The starting design was an 85-residue helical minibinder modeled against an acylphosphatase from Streptomyces.

Target sequence: MTVRRFHVEGTVQGGGFRPFVHRTAAELGLDGWVANVDGHVEGEVAGPEDAARSFAARLRGDAPPLARVRRVRLTDGTASPAPGFEVRPSTLAGR

Starting design: MDEEVVRRMRFRIEDYVNFFEASLKDPDELEDEKEDALNTLRRLLELYLRRGRSPEDREAEDEILAEARRRFERVIERKRRRARR

All structures were computed, and every statement about binding is a prediction from the modeled interface rather than a measurement. Below, target residues are always labeled as such, and all others belong to the binder.

The binder rested on the target through its first two helices and the loop between them. Helix 1 laid Y16 and F19 around target P19, while D15 formed a salt bridge with target R23. The loop ran beside a target strand, with a backbone hydrogen bond between L24 and target V87. Helix 2 paired E33 with target R18 and, farther along, covered target loop residues P65 and L66. Each round applied one or more swaps to the running best, initially this design.

Round 1 combined F11L in helix 1, where phenylalanine lay against target R23, with Y48W in helix 2, where tyrosine touched target P65. Predicted binding was about unchanged, and the swaps were not kept. L11 made no lasting contact, W48 only grazed the proline, and packing was lost between R12 and target P64 and between Y16 and target G16. The original rings therefore seemed replaceable.

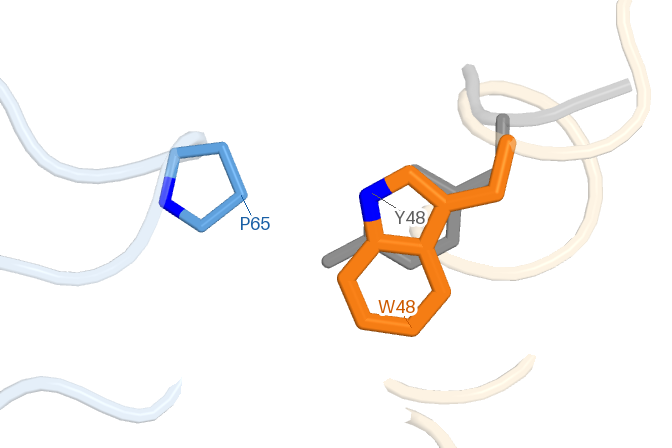
Y48W beside target P65, with the old side chain in gray, the new one in orange and target residues in blue. These views use one predicted model apiece and draw its polar contacts as dashes; a bond that most other predictions lack is treated as absent in the text.

Round 2 made R12K, E33D and R43Y. R12 had touched target P64 near target R23, E33 had paired with target R18, and R43 had rested on target L66. The variant was predicted to bind far worse and could not be placed reliably. The shorter aspartate may have strained the salt bridge, although its effect was not isolated.

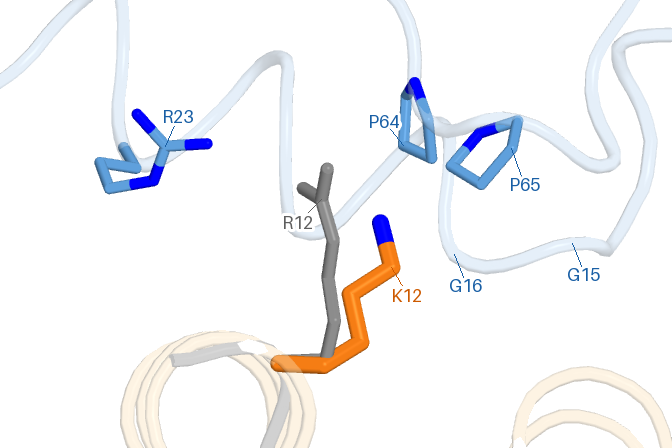
R12K overlaid on the earlier pose, near target R23, P64 and P65.

Round 3 altered helix 1 with Y16E, F19I and A22R. Y16 had hydrogen-bonded to the backbone of target G16, F19 had nestled among target R18, P19 and V87, and A22 had met target H22. Together the swaps were predicted to destabilize the complex severely. No dependable pose emerged, plausibly because two aromatic rings were lost and a small side chain became large.

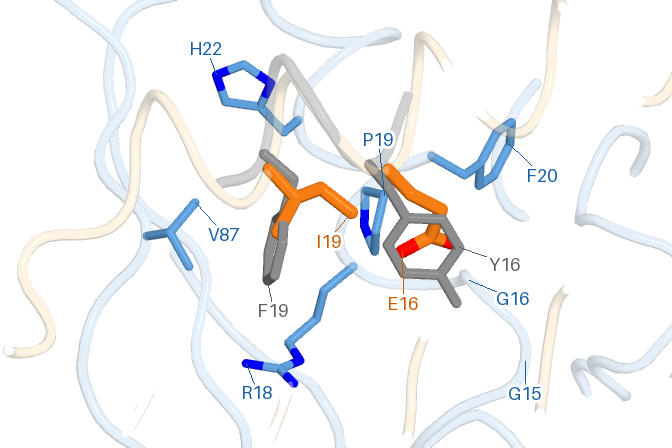
F19I and Y16E overlaid on the earlier pose, with target G16, R18, P19 and V87.

In round 4, Y16N and Y48D replaced the tyrosine on target G16 and P19 and the one on target P65. Predicted binding was much worse, and the binder's position became uncertain. Short polar side chains would probably cover these prolines poorly, and asparagine might not reach the backbone that Y16 had bonded to.

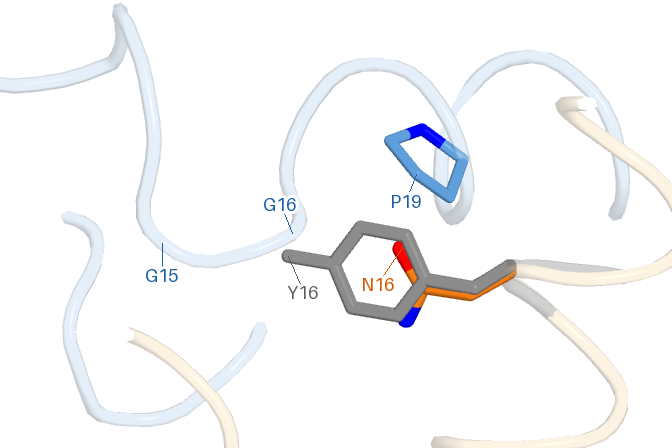
Y16N superimposed on the earlier pose, beside target G15, G16 and P19.

Round 5 tested E33Q alone, at the helix 2 salt bridge to target R18. This swap was predicted to impair binding greatly, leaving no trustworthy pose. Because glutamine is about the size of glutamate but neutral, the result pointed to the negative charge as the important feature.

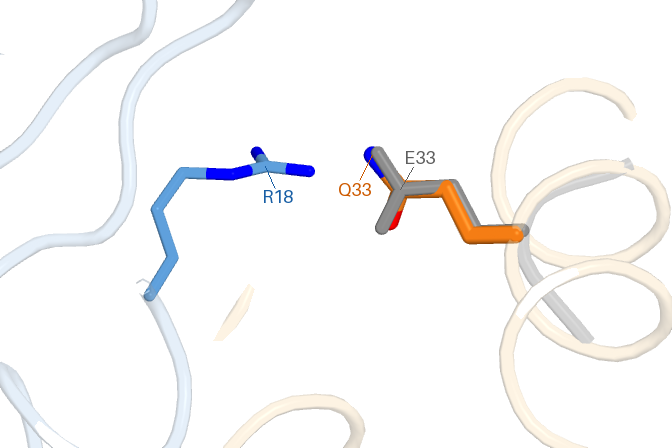
E33Q overlaid on the earlier pose, next to target R18.

Round 6 introduced A22M at the end of helix 1, where alanine sat against target H22. A large destabilization of the complex was predicted. Methionine still touched the histidine, so the contacts alone did not explain the loss, though the site may have had too little room for a long side chain.

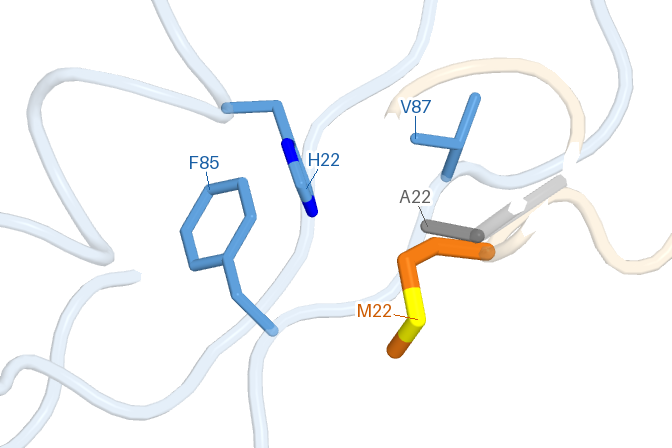
A22M with target H22, F85 and V87.

Round 7 paired F11W, at the contact with target R23, with L44V, where leucine covered target P65 and L66. The design was predicted to bind much worse, and its placement was unresolved. Valine is shorter than leucine and less suited to a helix, but the bulky tryptophan could also have contributed.

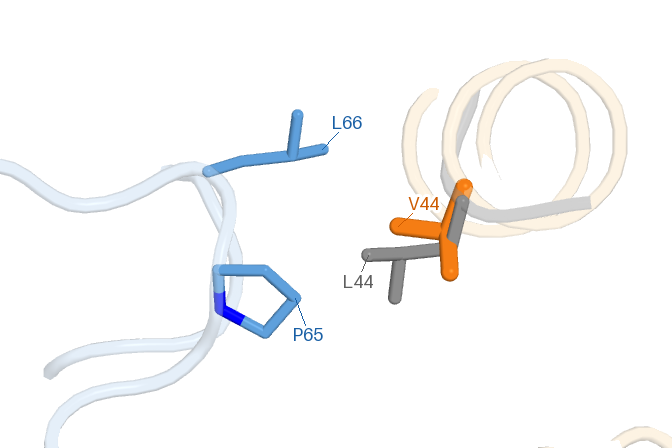
L44V superimposed on the earlier pose, beside target P65 and L66.

Round 8 joined F11W to Y16L, changing the rings that met target R23 and target G16 and P19, respectively. The pair was predicted to impair binding severely, and no reliable arrangement was found. Leucine cannot make tyrosine's side-chain hydrogen bond, a likely cost that could not be separated from that of tryptophan.

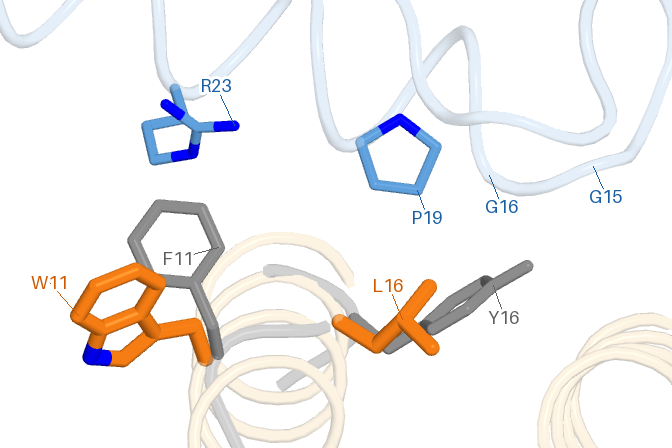
Y16L and F11W overlaid on the earlier pose, with target G15, G16, P19 and R23.

In round 9, A22Q and E33H changed the partners of target H22 and target R18. The complex was predicted to be far less stable, with no well-defined pose. This agreed with the single swaps, in which enlarging A22 and neutralizing E33 had each been costly.

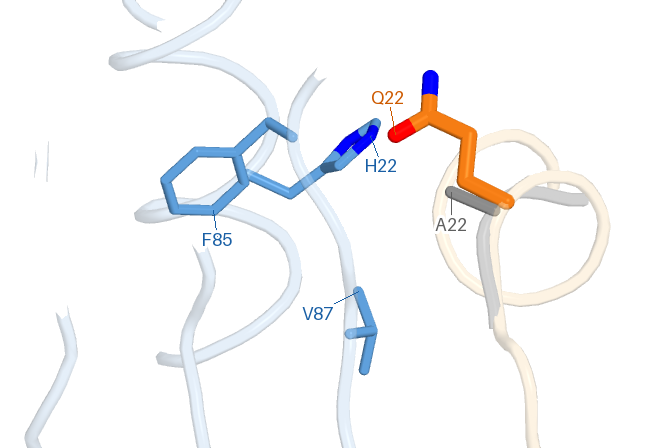
A22Q placed on the earlier pose, near target H22, F85 and V87.

Round 10 made F19Y, in the patch formed by target R18, P19 and V87, and E33P, at the salt bridge to that same arginine. Much worse binding was predicted, and the geometry was uncertain. Proline removed the charge and may have distorted helix 2, so the added hydroxyl at position 19 could not be judged separately.

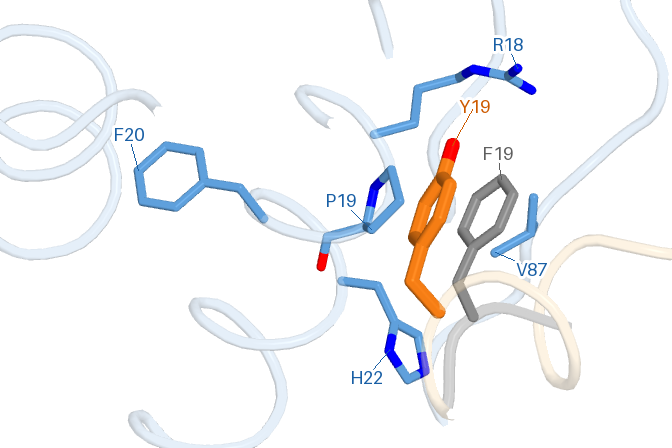
F19Y overlaid on the earlier pose, among target R18, P19, F20, H22 and V87.

Round 11 brought together F19S, L24K and L47I. F19 had covered target R18, P19 and V87, L24 had lain along target E86 and V87, and L47 had touched target P65. The swaps were predicted to destabilize the complex greatly. New contacts could not be assigned, but the loss of nonpolar bulk at positions 19 and 24 was a plausible cause.

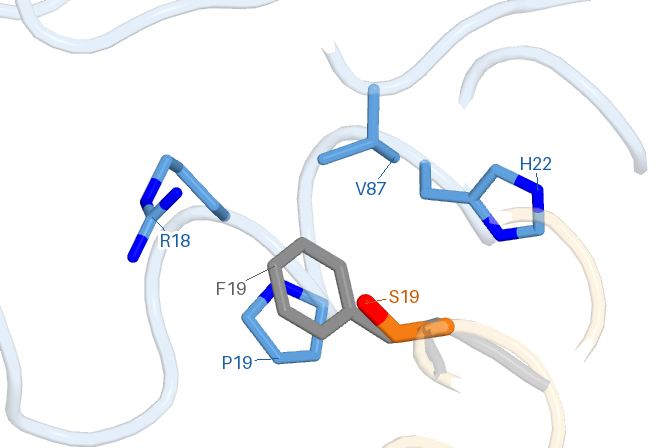
F19S superimposed on the earlier pose, with target R18, P19, H22 and V87.

Round 12 applied Y16E and F19Y to the rings flanking target P19, and S23G to a loop serine that brushed target V87. This variant was predicted to bind far worse and had no dependable placement. Glutamate may have been a poor substitute against the proline, while glycine could have loosened the loop.

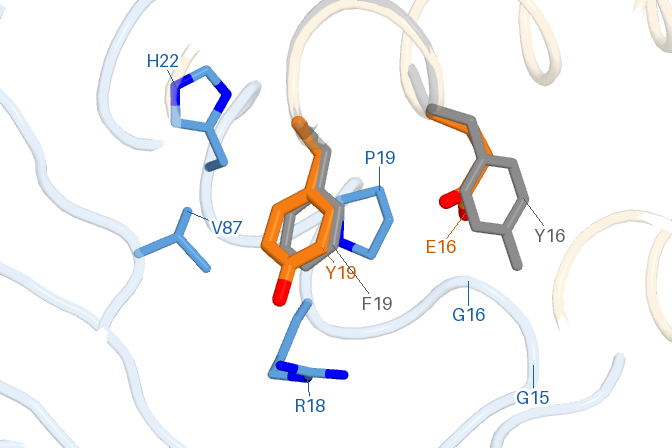
F19Y and Y16E overlaid on the earlier pose, near target G16, R18, P19 and V87.

Round 13 combined R12Q and G52D. R12 had touched target P64 while lying close to the positive charge of target R23, whereas G52, in a loop, had no regular target contact. The pair was predicted to improve binding and entered the running best. Neither new residue held a steady contact. Relief of repulsion between the arginines was a reasonable explanation, although both swaps made the binder more negative and neither was tested alone.

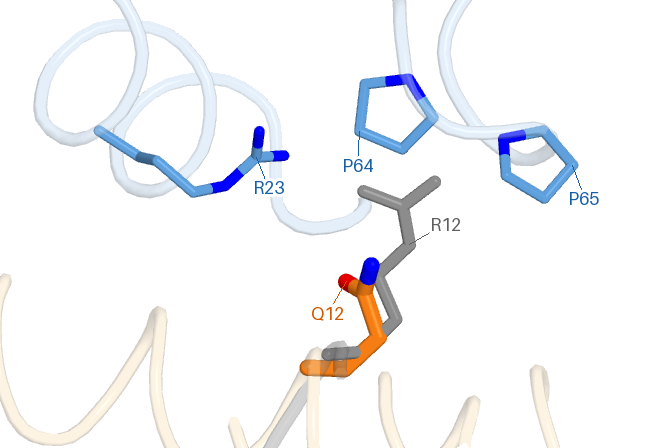
R12Q with target R23, P64 and P65.

In round 14, L44K and L47K replaced the helix 2 leucines that together covered target P65 and L66. Relative to the new running best, they were predicted to impair binding heavily. The binder had no reliable pose, consistent with charged side chains being ill suited to this nonpolar patch.

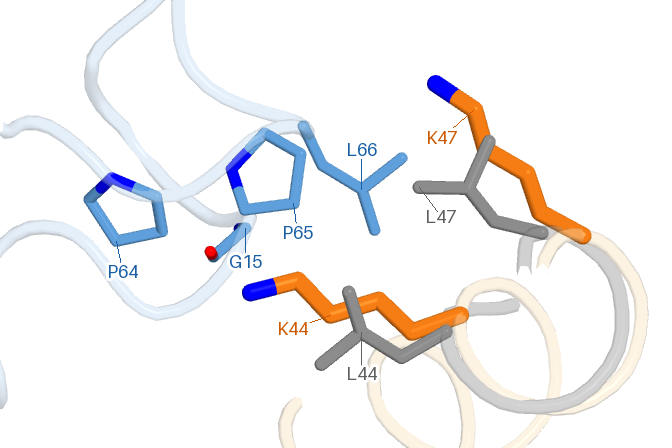
L44K and L47K overlaid on the earlier pose, beside target G15, P64, P65 and L66.

Round 15 made F11L, F19W and T40S. F11 had leaned on target R23, F19 on target R18, P19 and V87, and T40 on target G15. The result was predicted to bind much worse. W19 kept the old partners and reached target V34, and S40 hydrogen-bonded to the backbone of target G15. However, L11 lost its contact, and a backbone hydrogen bond that A22 made to target V87 in the running best disappeared. The larger ring may have pushed the end of helix 1 away from the strand.

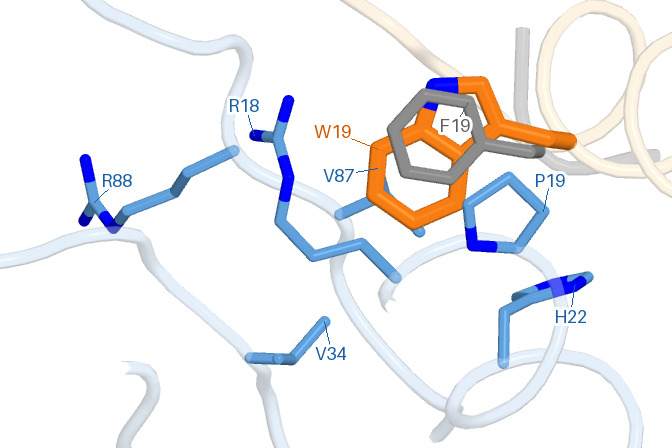
F19W among target R18, P19, H22, V34, V87 and R88.

Round 16 tested F19M with E33D, changing both the ring that lay against target R18 and the carboxylate that paired with it. Strong destabilization was predicted, and the pose was unresolved. Aspartate kept the charge with less reach, and methionine stayed nonpolar without a flat face, suggesting that shape mattered at one or both sites.

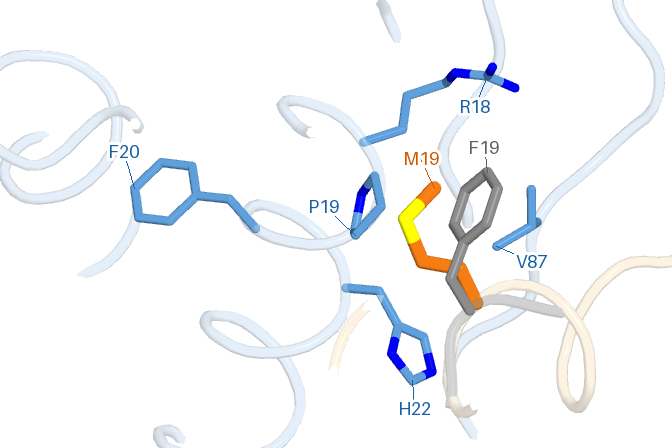
F19M superimposed on the earlier pose, with target R18, P19, F20, H22 and V87.

Round 17 introduced F11Q, at the contact with target R23, along with E73D in helix 3 and R85Q at the C-terminus, where neither old residue had a steady partner. The set was predicted to stabilize the complex and was carried forward. Q11 still lay against the arginine, while D73 and Q85 remained off the interface. A polar amide may have suited that charged neighbor, but the unchanged contacts did not reveal which swap helped.

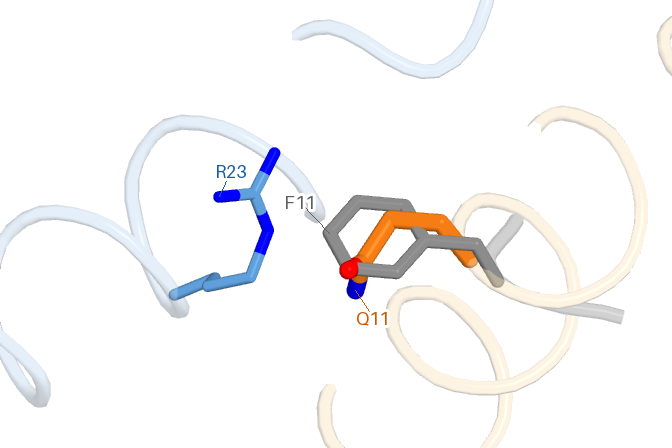
F11Q next to target R23.

Round 18 paired Y16W with Y48L. Y16 had bonded to the backbone of target G16 and covered target P19, and Y48 had rested on target P65. Binding was predicted to be far worse, with no trustworthy placement. Every design lacking Y16 had fared poorly, suggesting a need for its ring and hydroxyl together, though it was never swapped alone.

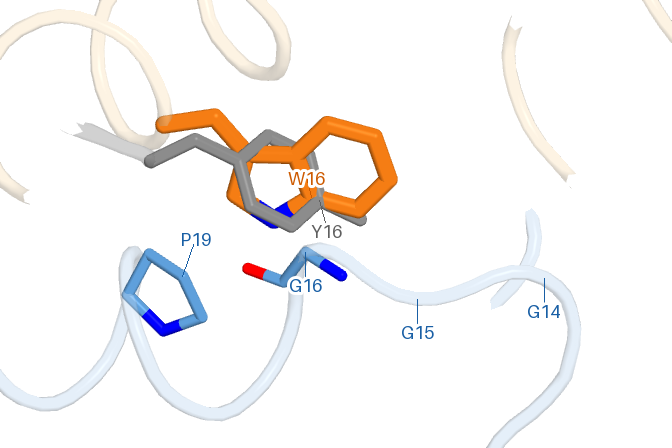
Y16W near target G14, G15, G16 and P19.

Round 19 made the single swap K25A in the loop after helix 1, where lysine touched target P89 and lay near the like-charged target R18. It was predicted to improve binding and was kept. A25 preserved the proline contact, and E29 now also settled against target P89. Removing a positive charge near the arginine probably eased repulsion, and the smaller side chain may have made room for E29.

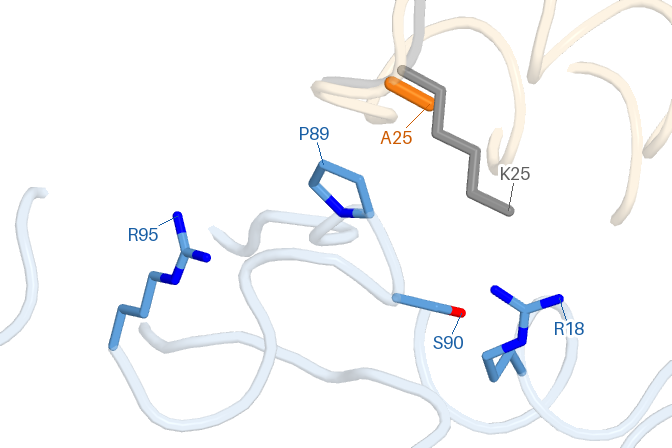
K25A with target R18, P89, S90 and R95.

The best design overall carried F11Q, R12Q, K25A, G52D, E73D and R85Q. It was predicted to bind far better than the starting design, and its interface was modeled with confidence.

Final design: MDEEVVRRMRQQIEDYVNFFEASLADPDELEDEKEDALNTLRRLLELYLRRDRSPEDREAEDEILAEARRRFDRVIERKRRRARQ

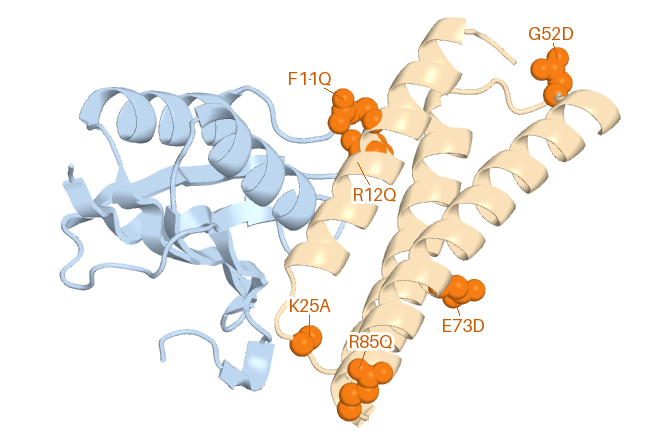
The whole final complex, with the target in pale blue, the binder in pale orange and side chains that differ from the start as orange spheres.

Taken together, the predictions favored an aromatic center around target P19, with tyrosine at binder position 16 bonding to the backbone of target G16 and phenylalanine at 19 fitting against target R18 and V87. They favored glutamate at 33 to pair with target R18 and a small alanine at 22 against target H22, both supported by single swaps. Leucines at 44 and 47, flanked by R43 and Y48, supplied nonpolar cover for target P65 and L66. The best design also held backbone hydrogen bonds from A22 and L24 to target V87, the contact of T40 with target G15, and the salt bridge from D15 to target R23, although D15 was never varied.

At the edges, the predictions favored neutral residues near the target's arginines: alanine at 25 and, less certainly because other swaps accompanied them, glutamines at 11 and 12. They argued against positive charge near target R18 or R23, added bulk at position 22, loss of the charge at 33, lysines over the nonpolar target loop, and combinations that replaced either central ring.